Researcher: The target is a bacterial JAB1/MPN/MOV34 metalloenzyme domain-containing protein.

Target sequence: MPATKELTLTQQIWDEISRHAAEAFPEECCGVILDHGKALEVRRCSNIQNTLHALDPETYRRTATTAYAMDPKELEAILQDAESRGTRIKAFYHSHPDHEAYFSEEDKAFATPFGEPTFPESIQIVISIYGRIVRRTLAFAWSDDKKDFVEIPLRKS

Starting nanobody, numbered sequentially along the chain: DVQLVESGGGLVQAGGSLGLSCAASGTVLYPYGVGWYRQAPGKQREMVATSAIFGKIKYADSAKGRFTISRDNAKNTVYLQMNSLKPEDTAVYYCNYAILPTTGERIDYWGQGTQVTVSS

Modeller: All structures and binding effects here are predictions, and experiments might show otherwise.

Researcher: The first step mutates binder tyrosine 32 to leucine in CDR1. The tyrosine touches target Phe110 and Pro113 and hydrogen-bonds to the Ala109 and Phe110 backbone. What happens?

Modeller: It is computed to be favorable and becomes the current lead. Leucine loses the hydrogen bonds but keeps both packing partners, suggesting that nonpolar fit matters more here.

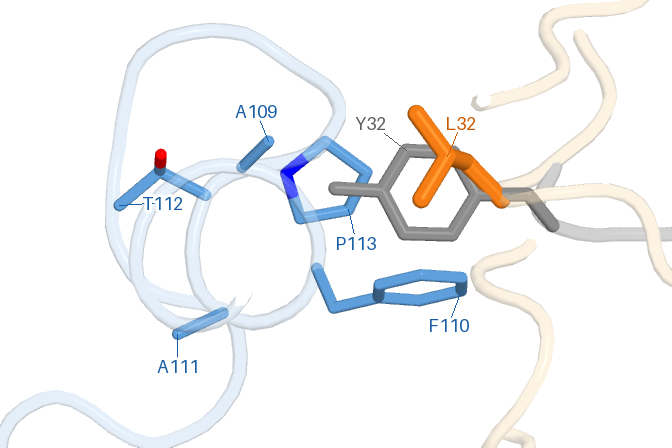
Binder tyrosine 32 (gray) to leucine (orange), with target Ala109, Phe110 and Pro113 (blue). These views use one predicted model apiece and draw its polar contacts as dashes; the discussion ignores those that don't recur across predictions.

Researcher: What about tyrosine 30 to arginine in CDR1, with arginine 106 to valine in CDR3? Tyr30 sits among target Ile48, Leu52, Tyr60, Ala69, Pro72 and Phe110, hydrogen-bonding to the Met70 backbone. Arg106 bonds to target Pro113's backbone.

Modeller: The pair is computed to be strongly unfavorable, and no reliable binding arrangement emerges. Burying a charge in that hydrophobic pocket may be responsible.

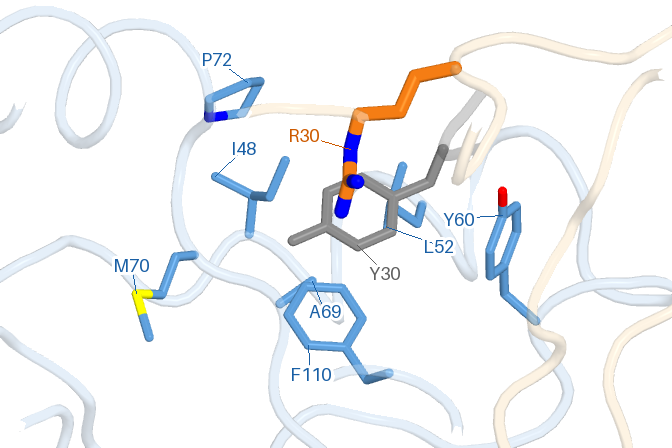
Tyrosine 30 to arginine, with target Ile48, Leu52 and Met70.

Researcher: And lysine 56 to threonine with lysine 58 to asparagine, in CDR2? Lys56 touches target Thr118 and Phe119; Lys58 forms a salt bridge with target Glu116.

Modeller: The computed effect is about neutral, so the current lead stays. Thr56 retains only Thr118, and the salt bridge disappears, suggesting it contributes little here.

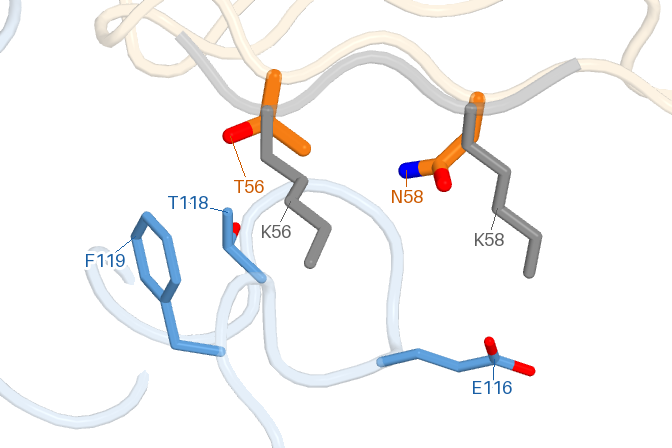
Lysine 56 to threonine and lysine 58 to asparagine, with target Glu116, Thr118 and Phe119.

Researcher: How does tyrosine 30 to histidine fare, in the pocket by target Leu52 and Met70?

Modeller: It is computed to be unfavorable. Histidine keeps the Met70 hydrogen bond but loses target Ile48 and Tyr60. The smaller, more polar ring probably fills the pocket less well.

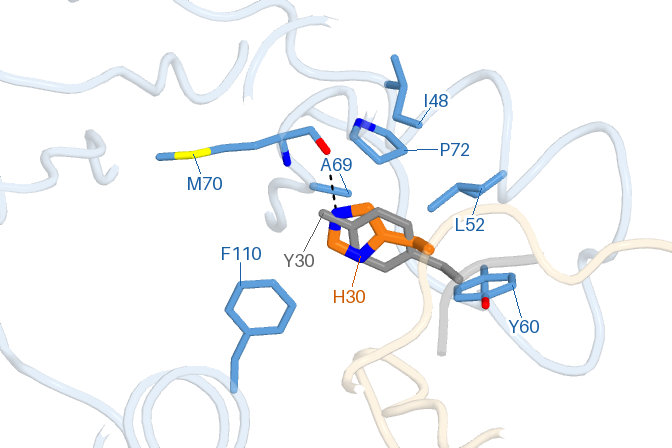
Tyrosine 30 to histidine, with target Ile48, Tyr60 and Met70.

Researcher: Take tyrosine 30 to glutamate in that pocket, plus leucine 100 to tyrosine in CDR3. Leu100 rests against target Glu106, Ala109 and Phe110.

Modeller: Together they are computed to be strongly unfavorable, leaving the binder's placement uncertain. Buried charge or added bulk could be the cause.

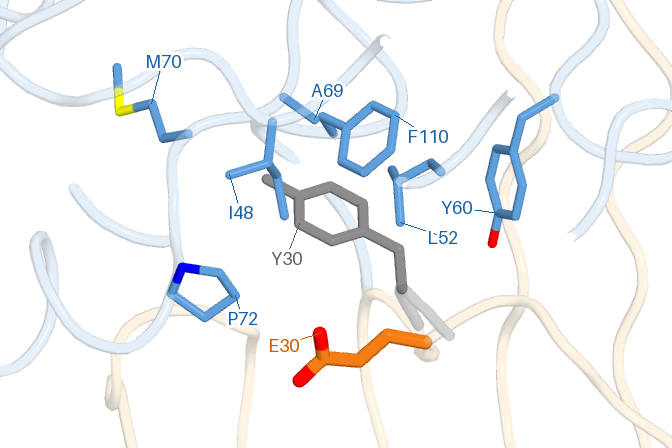
Tyrosine 30 to glutamate, overlaid on the earlier design's pose, with target Leu52 and Phe110.

Researcher: What of glycine 33 to leucine in CDR1 and threonine 102 to aspartate in CDR3? Gly33 grazes target Phe114. Thr102 touches target Arg61 and Arg62 and bonds to the Thr59 and Arg61 backbone.

Modeller: This step is computed to be favorable, and both mutations carry forward. Leu33 covers target Pro113 and Phe114, while Asp102 forms a salt bridge with Arg62, despite target Glu106's nearby negative charge. Either packing or charge pairing could explain the gain.

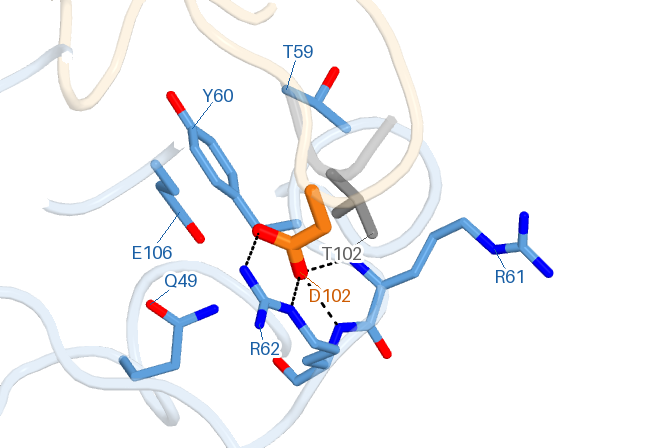
Threonine 102 to aspartate, with target Thr59, Arg62 and Glu106.

Researcher: Next come proline 31 to leucine in CDR1 and lysine 58 to threonine. Pro31 brushes target Phe110; Lys58 now lies against target Phe114.

Modeller: They are computed to be unfavorable. Neither new residue holds a steady target contact. Lost Phe114 packing or a loop loosened without proline may account for it.

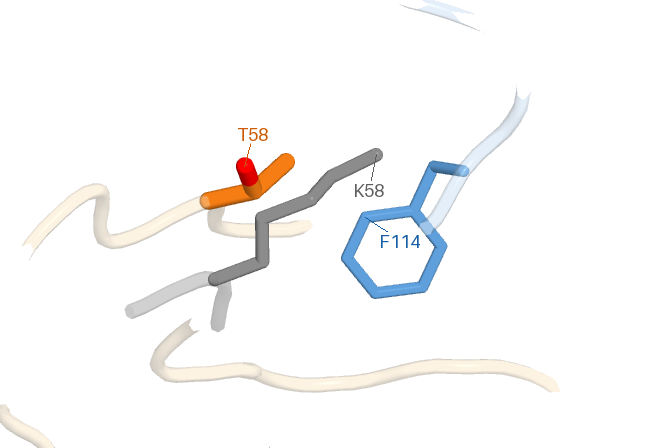
Lysine 58 to threonine, with target Phe114.

Researcher: And tyrosine 30 to valine with proline 101 to threonine? Tyr30 fills its pocket, while Pro101 in CDR3 just reaches target Thr59.

Modeller: That combination is computed to be unfavorable. Thr101 settles against Thr59, but Val30 keeps only target Leu52, probably leaving the pocket underfilled.

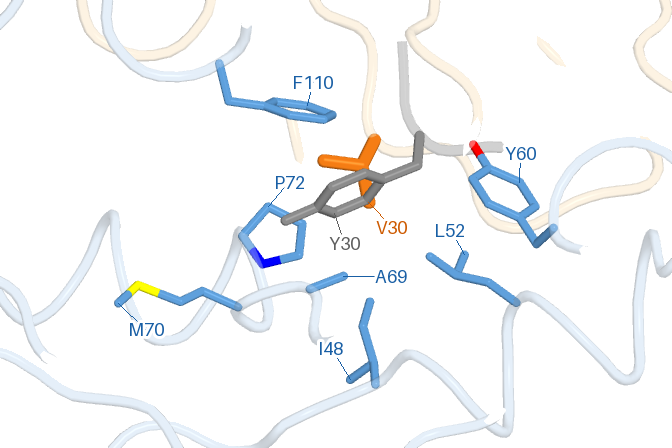
Tyrosine 30 to valine, with target Leu52, Met70 and Pro72.

Researcher: What about leucine 29 to arginine in CDR1, with leucine 100 to valine? Leu29 touches target Leu55 and Tyr60; Leu100 touches target Glu106 and Phe110.

Modeller: The prediction is essentially unchanged, and neither is kept. Arg29 only skims the target, and Val100 retains Phe110, so the lost contacts seem peripheral.

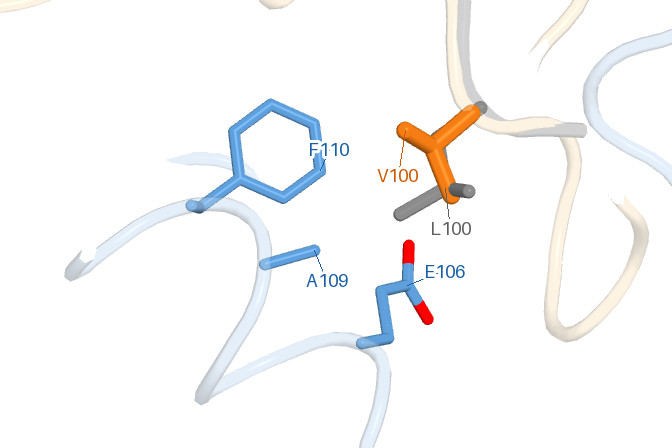
Leucine 100 to valine, with target Glu106, Ala109 and Phe110.

Researcher: Consider alanine 52 to aspartate in CDR2, with proline 101 to alanine. Ala52 touches target Pro113, and Pro101 grazes target Thr59.

Modeller: Computed to be favorable, this pair joins the current lead. Asp52 keeps Pro113, adds target Phe114 and hydrogen-bonds to target Thr118; Ala101 still hardly meets Thr59. The new bond may help, though a change in CDR3 flexibility could too.

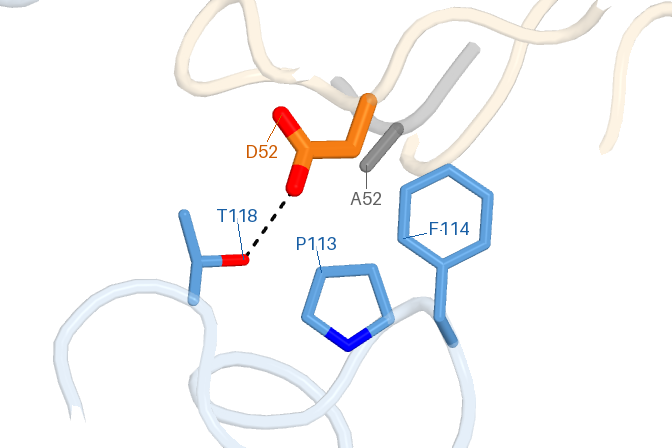
Alanine 52 to aspartate, with target Pro113, Phe114 and Thr118.

Researcher: How about tyrosine 30 to phenylalanine with aspartate 102 to glutamate? Tyr30 bonds to target Met70. Asp102 bonds to target Gln49 and the Thr59, Arg61 and Arg62 backbone, besides its salt bridge.

Modeller: The step is computed to be strongly unfavorable. Phe30, lacking the hydroxyl, loses the Met70 bond and target Ile48. The longer Glu102 keeps the salt bridge but loses Gln49 and Thr59. Precise hydrogen-bond geometry probably matters at one or both sites.

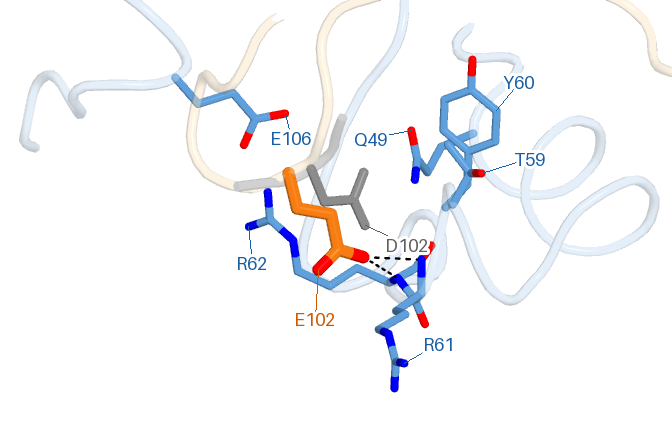
Aspartate 102 to glutamate, with target Gln49, Thr59 and Arg62.

Researcher: And leucine 100 to lysine with aspartate 102 to threonine? Leu100 now contacts target Ala109 and Phe110, while Asp102 pairs with target Arg62.

Modeller: These are computed to be strongly unfavorable. Lys100 loses Phe110, and Thr102 gives up the salt bridge and the bond to target Gln49. Either side's losses could contribute.

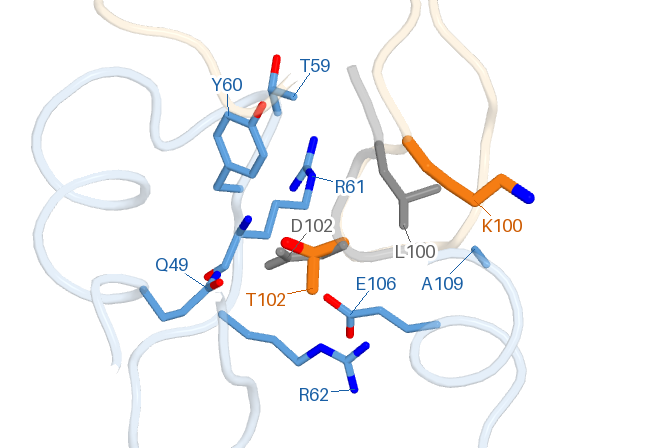
Aspartate 102 to threonine and leucine 100 to lysine, with target Arg62 and Ala109.

Researcher: What follows from tyrosine 30 to arginine with isoleucine 107 to aspartate? Tyr30 occupies its pocket; Ile107 in CDR3 lightly brushes target Thr59.

Modeller: The result is computed to be strongly unfavorable, with no dependable model of the complex. Charge in the pocket is again a plausible cause, though not isolated.

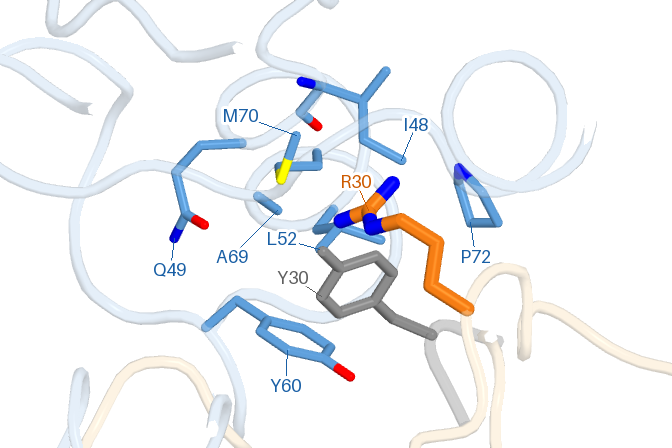
Tyrosine 30 to arginine, overlaid on the earlier design's pose, with target Ile48, Leu52 and Met70.

Researcher: What about leucine 33 to phenylalanine, where leucine lies against target Pro113 and Phe114?

Modeller: This single mutation is computed to be strongly unfavorable. The ring keeps both partners, but binder Tyr30, Phe54 and Lys58 lose target Ile48, Pro113 and Glu116, respectively. Its bulk probably displaces neighboring parts of the binder.

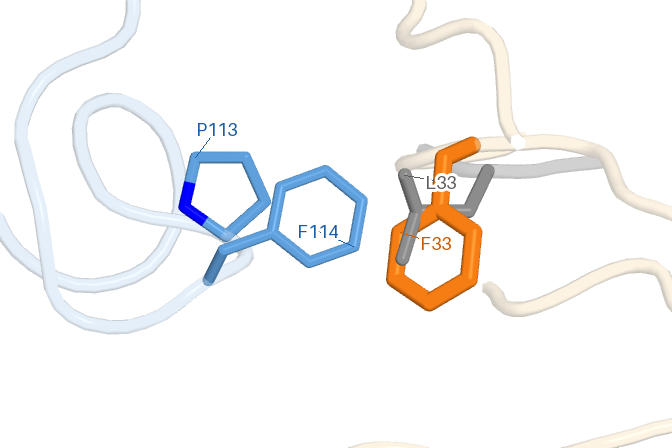
Leucine 33 to phenylalanine, with target Pro113 and Phe114.

Researcher: And leucine 32 to glutamine with aspartate 102 to threonine? Leu32 touches target Phe110 and Pro113; Asp102 pairs with target Arg62.

Modeller: The two are computed to be strongly unfavorable. Gln32 trades both partners for target Phe114, and Thr102 lacks the salt bridge. Poorer nonpolar packing and lost charge pairing may both count.

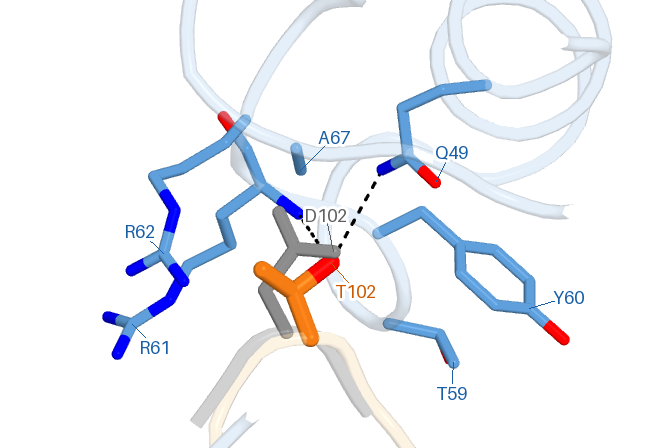
Aspartate 102 to threonine, with target Gln49, Thr59 and Arg62.

Researcher: Which design is best overall?

Modeller: The current lead, whose predicted binding is far more favorable than the starting design's. It carries tyrosine 32 to leucine, glycine 33 to leucine, alanine 52 to aspartate, proline 101 to alanine and threonine 102 to aspartate.

Final sequence: DVQLVESGGGLVQAGGSLGLSCAASGTVLYPLLVGWYRQAPGKQREMVATSDIFGKIKYADSAKGRFTISRDNAKNTVYLQMNSLKPEDTAVYYCNYAILADTGERIDYWGQGTQVTVSS

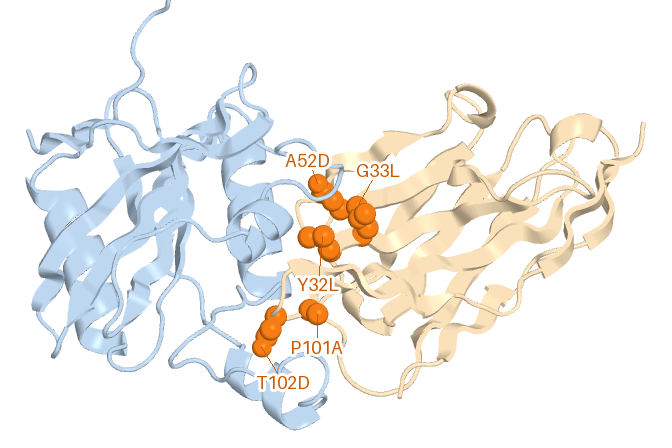
The final complex, with the target pale blue, the binder pale orange and mutated side chains as orange spheres.

Researcher: What does this target want from a binder?

Modeller: The predictions favor tyrosine at binder position 30, filling a hydrophobic pocket while bonding to target Met70's backbone. They favor leucines at 32 and 33 against target Phe110, Pro113 and Phe114. Binder Phe54 also packs extensively, though no step varies it.

The favored polar contacts are binder Asp102 with target Gln49 and Arg62, and binder Asp52 with target Thr118, although each aspartate arrives alongside another mutation. The predictions argue against smaller or charged residues at 30 and aromatic bulk at 32 or 33. Less certainly, since the evidence comes from pairs, they discourage glutamine at 32, lysine at 100, and lengthening or neutralizing Asp102.